A largely helical surface that mixes hydrocarbon with charged and amide side chains poses a problem of chemical matching: a binder must cover the nonpolar parts without stripping the polar ones of water and leaving them unpaired. The surface here belonged to the flagellar export chaperone FliS of Desulfuribacillus alkaliarsenatis, and the binder was a nanobody. All structures and effects on binding described here came from computational prediction, not from experiment.

Target sequence: MTATPEELTLLLYGGAVKFMKQTIACMKANNITEANTANQRAQAIFEELMCSLDQEGQPEMSQQLYNLYEYINYSLVDANIKKDPQIIEQMIEFTNELRSTWQEAIKLVRTKK

Starting nanobody: QVQLVESGGGLVQAGGSLRLSCAASGSTSSITVTGWYRQAPGKERELVAAIADFGGITYYADSVKGRFTISRDNAKNTVYLQMNSLKPEDTAVYYCAAVIKGEDDLYWGQGTQVTVSS

Structure prediction before any mutation:
Amino acid sequence: MTATPEELTLLLYGGAVKFMKQTIACMKANNITEANTANQRAQAIFEELMCSLDQEGQPEMSQQLYNLYEYINYSLVDANIKKDPQIIEQMIEFTNELRSTWQEAIKLVRTKK
Amino acid sequence: QVQLVESGGGLVQAGGSLRLSCAASGSTSSITVTGWYRQAPGKERELVAAIADFGGITYYADSVKGRFTISRDNAKNTVYLQMNSLKPEDTAVYYCAAVIKGEDDLYWGQGTQVTVSS
């Protein structure tokens, strides 16, 4: 079993995707107030992820992830301004790629030659 | 299938630099993460640095932070390890390894020897 920070990160990615899907569903139902609320919850998860990065001992990785999370949050704000669920669909795909990358990278830590 | 070939190893004096290359061929589009490992005689192999295909996210072991830089040239399907400020304790066989999407086993190169003299 990997360390708790990795498990928490994967759970947070899952939660963000859930809120992004809720945002899309609310947009399609023309429920703008609930769409804004769900979108803000997704953004809060990426803010938490960014705050957690400042405490890690990997400065290059932390900056790289910070930039990716900031891009996602910018795009979520943009999607809300434009009322464009396709932007949120793209951010779901981005977040799922991050999840997959973390899951695949674990194979490097587990392998001994 | 994926094949990895390391190059760039050699003998260098302490304080010097080397650049290792890991050239990938075959089904390279399936590579998700590439790592550099090293193994000194009588020691366990250790992960030194890694780079992810998505986002170019990099990882470094504590022992090499600030001295080694991993990078990727997608046009050449090659991952590099720039090793600066080398120390005798960096002496090892360096291996690259690739993580393939959906597979549990890693693909390994044959290794390249790095020897740092004092």

Residues are numbered sequentially along each chain, not by an antibody scheme. Every substitution was made in the nanobody, and each candidate was built from and compared with the incumbent, the best design up to that point.

The first candidate combined Thr32Asn in CDR1 with Thr58Ser and Tyr59Val in CDR2. Thr32 had rested against target Glu104, Thr58 had hydrogen-bonded to target Gln64, and Tyr59 had lain against target Gln58 and Met61. The modelled interaction became far weaker, and no reliable binding arrangement emerged. All three substitutions removed nonpolar surface, but their effects could not be separated.

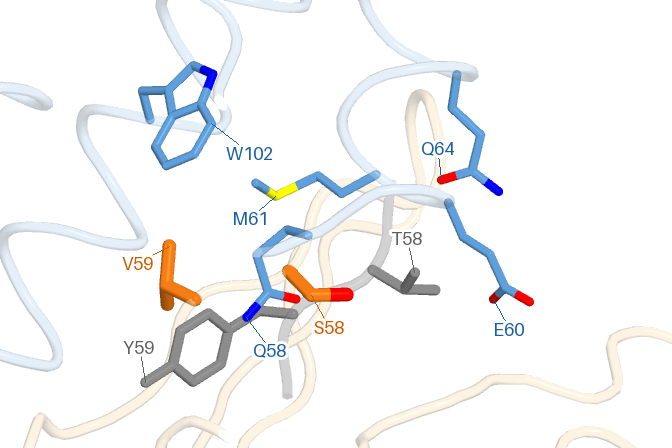
Thr58Ser and Tyr59Val near target Gln58, Glu60, Met61, Gln64 and Trp102, with old side chains in gray, new ones in orange and target residues in blue. These views use one predicted model apiece and draw its polar contacts as dashes; the text counts only contacts that most of the models share.

Asp53Asn neutralized a CDR2 residue that had no persistent contact with FliS. Predicted binding was essentially unchanged. The asparagine also stayed clear of the target, suggesting that this charge mattered little. Elsewhere, nanobody Arg45 lost touch with target Lys113. The incumbent stayed.

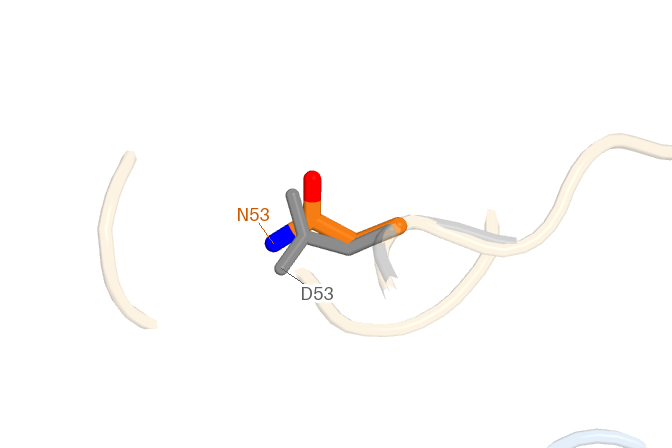
Asp53Asn, with no target residue close enough to be drawn.

Phe54Tyr added a hydroxyl to the CDR2 ring that sat against target Phe94, Glu97 and Leu98. The result was a much weaker modelled interaction, with no dependable placement of the nanobody. The hydroxyl may have found neither room nor a hydrogen-bond partner in this largely nonpolar patch.

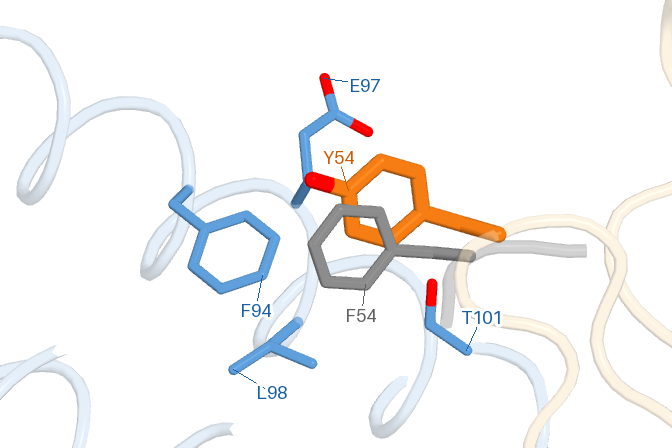
Phe54Tyr beside target Phe94, Glu97, Leu98 and Thr101.

Thr58Tyr put an aromatic ring where threonine had hydrogen-bonded to target Gln64 through both backbone and side chain. Predicted binding weakened sharply, and the complex became uncertain. A ring was plausibly too bulky for a position whose backbone approached the target so closely.

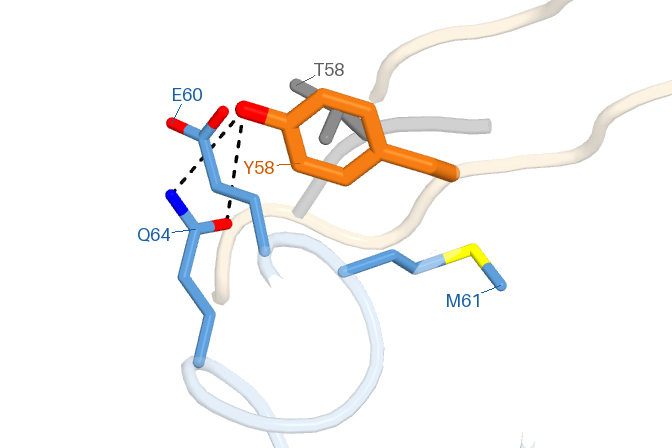
Thr58Tyr beside target Glu60, Met61 and Gln64.

In CDR3, Val99Leu lengthened a side chain nestled among target Glu104, Lys107 and Leu108. The modelled interaction was far weaker, and the nanobody found no convincing position. Both residues are hydrophobic, so shape was the likely cause: leucine reaches farther and branches one carbon later.

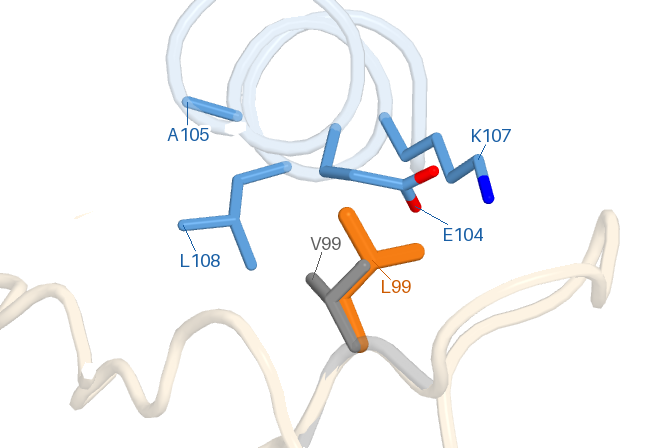
Val99Leu, with the variant laid onto the earlier design's pose, beside target Glu104, Ala105, Lys107 and Leu108.

Asp104Asn removed the charge from a CDR3 residue that only grazed target Lys107. This weakened the modelled interaction. Asparagine kept the same marginal contact, so the contacts did not explain the loss, although a longer-range attraction to the lysine may have been forfeited.

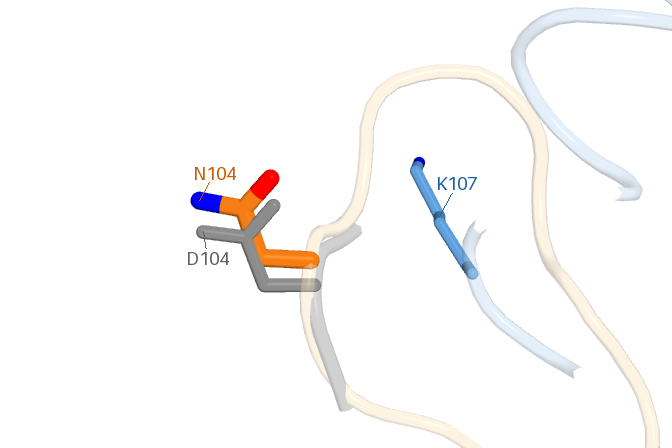
Asp104Asn beside target Lys107.

Phe54Val replaced the ring lying against target Phe94, Glu97 and Leu98 with a small branched group. Predicted binding fell steeply, leaving no trustworthy complex to inspect. Valine was probably too short to cover the patch. Taken with the tyrosine result, this suggested a need for both the size and the unadorned ring of phenylalanine.

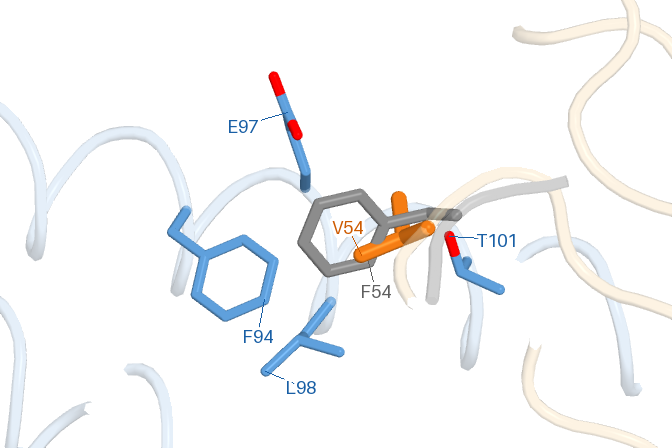
Phe54Val beside target Phe94, Glu97, Leu98 and Thr101.

Tyr59Asn exchanged the CDR2 ring that leaned on target Gln58 and Met61 for a short amide. A far weaker modelled interaction followed, without a well-defined docking position. Asparagine could still form hydrogen bonds, but presumably could not replace the broad face of the ring.

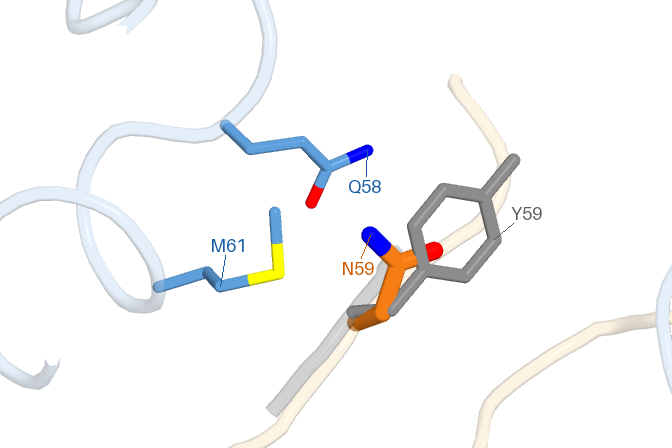
Tyr59Asn beside target Gln58 and Met61.

Another candidate joined Thr58Asn to the CDR3 substitutions Gly102Pro and Leu106Ile. Thr58 had bonded to target Gln64, Gly102 had brushed target Glu104 and Lys107, and Leu106 had touched target Leu108 and Thr111. Together they made predicted binding much weaker and the geometry unreliable. Proline could have distorted the loop, but the other substitutions might equally have been responsible.

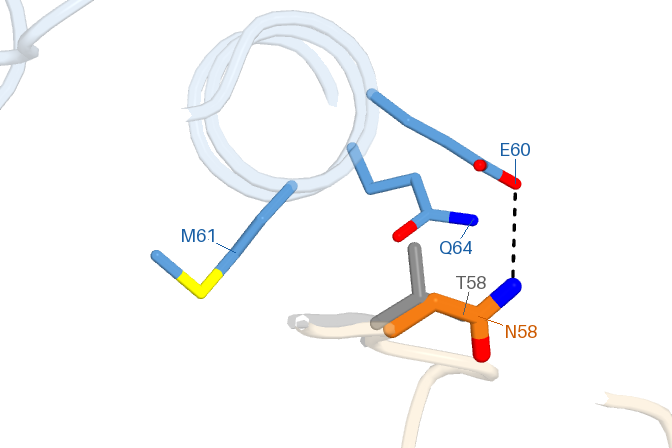
Thr58Asn beside target Glu60, Met61 and Gln64.

Thr58Val swapped a methyl for the hydroxyl that hydrogen-bonded to target Gln64. The modelled interaction grew stronger, and this candidate became the incumbent. Valine kept the backbone bond to Gln64 and settled against target Glu60, which nanobody Tyr60 no longer touched. The hydroxyl was apparently dispensable, perhaps because its bond barely repaid the cost of shedding water. Unlike tyrosine, valine preserved threonine's compact, branched shape.

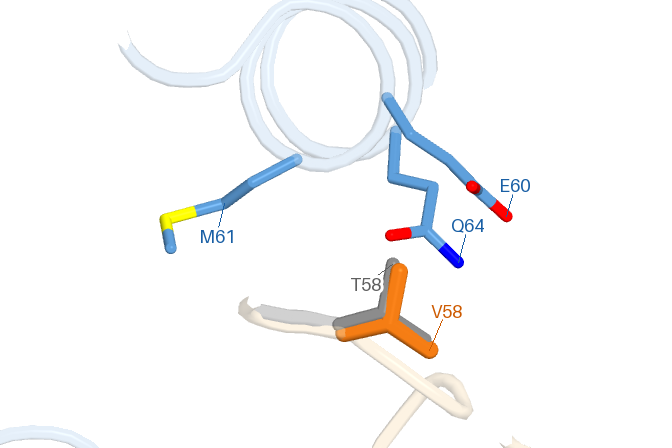
Thr58Val beside target Glu60, Met61 and Gln64.

Next door, Tyr59Leu put an aliphatic side chain in place of the ring resting on target Gln58. Binding was predicted to be far weaker, and no credible arrangement was found. With asparagine and leucine both faring badly, the position seemed to depend on tyrosine's flat ring or its reach, which hydrophobicity alone could not supply.

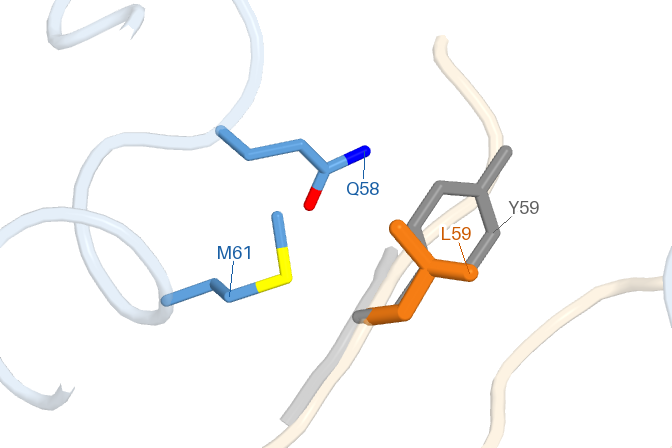
Tyr59Leu beside target Gln58 and Met61.

Asp104Glu lengthened the acidic side chain at the fringe of target Lys107. The modelled interaction held about level, and the incumbent was retained. Glutamate likewise only skimmed the lysine. Set beside the asparagine result, this implied that negative charge counted for more here than length.

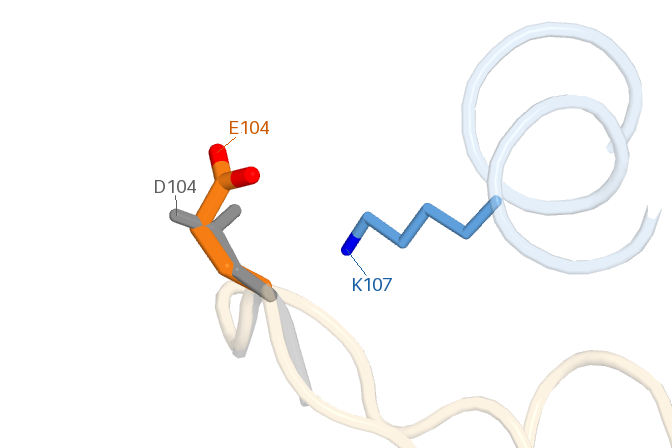
Asp104Glu beside target Lys107.

Asp104Glu then appeared together with Thr32Val and, in CDR3, Lys101Arg. Asp104 had lain at the edge of target Lys107, Thr32 had touched target Glu104, and Lys101 had made only glancing contact with target Ser100 and Glu104. The combination strengthened the modelled interaction, and all three substitutions passed into the incumbent. Val32 now met target Thr101 as well as Glu104, and Arg101 formed a salt bridge with target Glu97, while the nanobody's new glutamate stayed peripheral, near target Lys107 and Arg110.

The backbones of nanobody Ile100 and Gly102 also gained hydrogen bonds to target Lys107 and Glu104, respectively, and nanobody Leu106 shifted from target Leu108 to Lys107. Since Asp104Glu alone had been neutral, the gain probably involved valine's added nonpolar contact, arginine's longer reach, or both, but neither was tested separately.

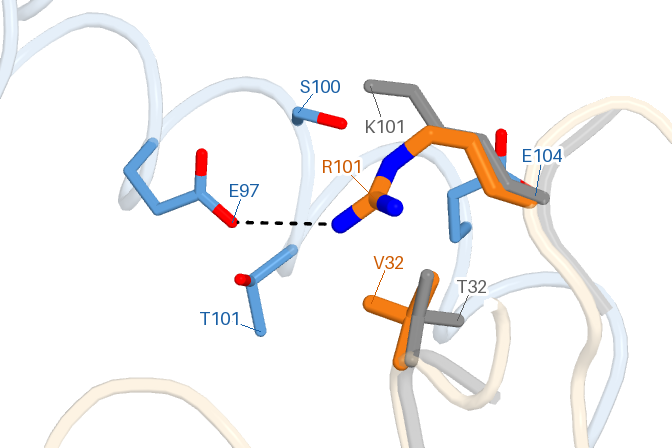
Thr32Val and Lys101Arg beside target Glu97, Ser100, Thr101 and Glu104.

Thr28Ile altered a CDR1 residue that made no lasting contact with the target. No appreciable change in binding was predicted, and the substitution was not kept. Isoleucine also remained away from FliS, so its extra hydrocarbon presumably had nothing to cover.

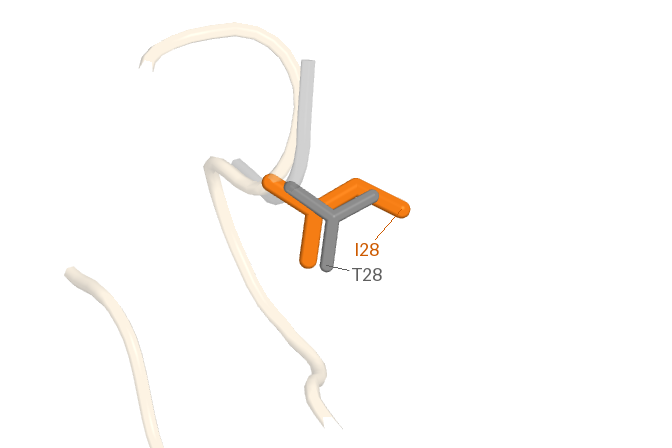
Thr28Ile, with no target residue near enough to appear.

Leu106Asp introduced a carboxylate where leucine had rested on target Lys107 and Thr111. The modelled interaction weakened greatly, and the nanobody could not be placed with confidence. A nearby lysine might seem to invite an acid, but leucine had probably been covering the hydrocarbon portions of these residues, a role for which aspartate is poorly suited.

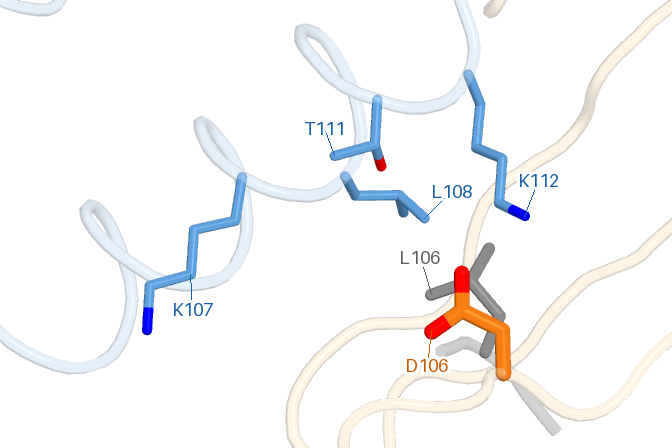
Leu106Asp beside target Lys107, Leu108, Thr111 and Lys112.

Val32Ala, Val58Thr and Ile100Val were then combined. Val32 had contacted target Thr101 and Glu104, Val58 had touched target Glu60 and bonded through its backbone to Gln64, and the Ile100 backbone had bonded to target Lys107. Predicted binding came out weaker. Ala32 no longer reached Thr101, and Thr58 regained its side-chain bond to Gln64 but lost Glu60. The backbone bonds from nanobody positions 100 and 102 disappeared, and nanobody Arg45 lay close to the like charge of target Lys113. The loss agreed with the earlier preference for valine at 58, though no single substitution could be blamed.

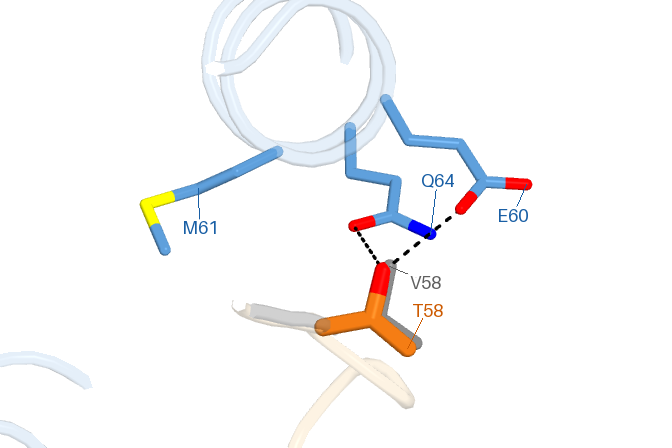
Val58Thr beside target Glu60, Met61 and Gln64.

A further candidate carried Phe54Asn, Gly55Ser and Arg101Met. Phe54 had covered target Phe94, Glu97 and Leu98, Gly55 had just reached target Gln64, and Arg101 had paired with target Glu97. The modelled interaction turned far weaker, with no stable placement. Losing the ring might have sufficed, given the other results at 54, but the charge needed for the salt bridge was removed too, and serine's own effect remained unknown.

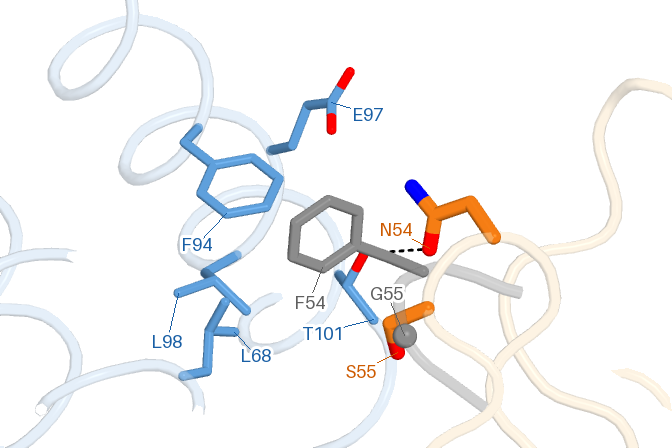
Phe54Asn and Gly55Ser beside target Leu68, Phe94, Glu97, Leu98 and Thr101.

Gly55Lys placed a long side chain on the CDR2 glycine that had scarcely met target Gln64. This produced a stronger modelled interaction and a new incumbent. Lys55 lay against target Leu68 and Phe94, while nanobody Ile57 lost contact with target Leu65 and nanobody Tyr59 with target Met61. No salt bridge appeared, so lysine probably contributed through its methylene chain, covering nonpolar surface while its charged tip could remain in water.

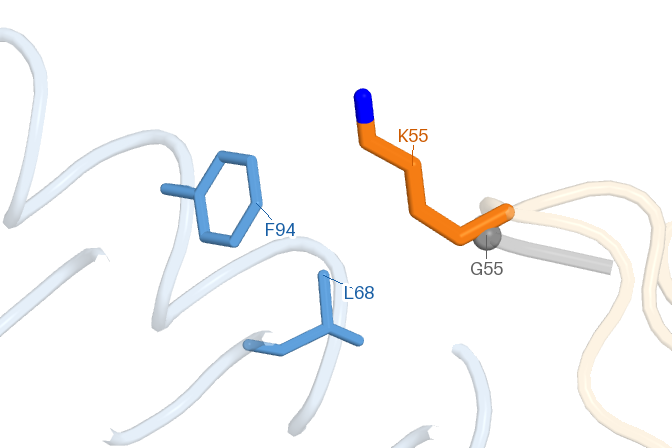
Gly55Lys beside target Leu68 and Phe94.

That incumbent was the best design overall. It carried Thr32Val, Gly55Lys, Thr58Val, Lys101Arg and Asp104Glu, and its modelled interaction was far stronger than that of the starting nanobody, with a confidently predicted interface.

Final nanobody: QVQLVESGGGLVQAGGSLRLSCAASGSTSSIVVTGWYRQAPGKERELVAAIADFKGIVYYADSVKGRFTISRDNAKNTVYLQMNSLKPEDTAVYYCAAVIRGEEDLYWGQGTQVTVSS

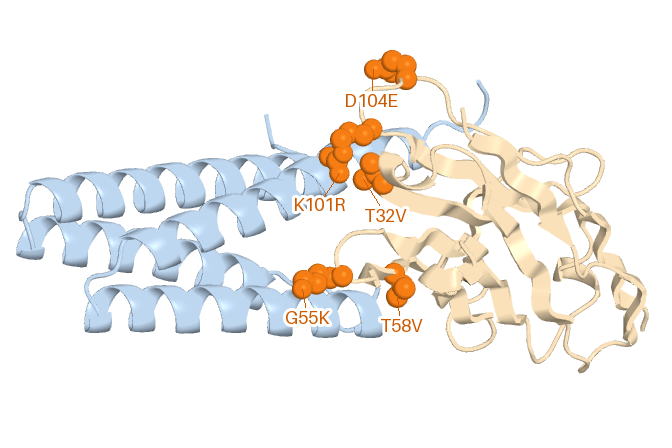
The whole final complex, with the target in pale blue, the nanobody in pale orange and the side chains that differ from the start as orange spheres.

For this target, the predictions favored closely fitted hydrocarbon framed by backbone hydrogen bonds. In CDR2 they called for phenylalanine at 54 against target Phe94 and Leu98, a long side chain such as lysine at 55 across target Leu68 and Phe94, compact valine at 58, and tyrosine at 59 against target Gln58. Nanobody Ile57, never varied, covered target Met61 and Leu68.

Along the target helix running from Glu97 to Leu108, the predictions favored valine at nanobody position 99, supported by the untested Val33 and Tyr37, and a CDR3 backbone able to bond to target Glu104 and Lys107. Valine at 32 and an arginine at 101 that reached target Glu97 were favored as part of a combination, and an acid was preferred at nanobody position 104. The changes to avoid, according to the predictions, were shrinking or hydroxylating the ring at 54, removing the ring at 59, adding bulk at 58 or 99, and replacing the leucine at 106 with an acid.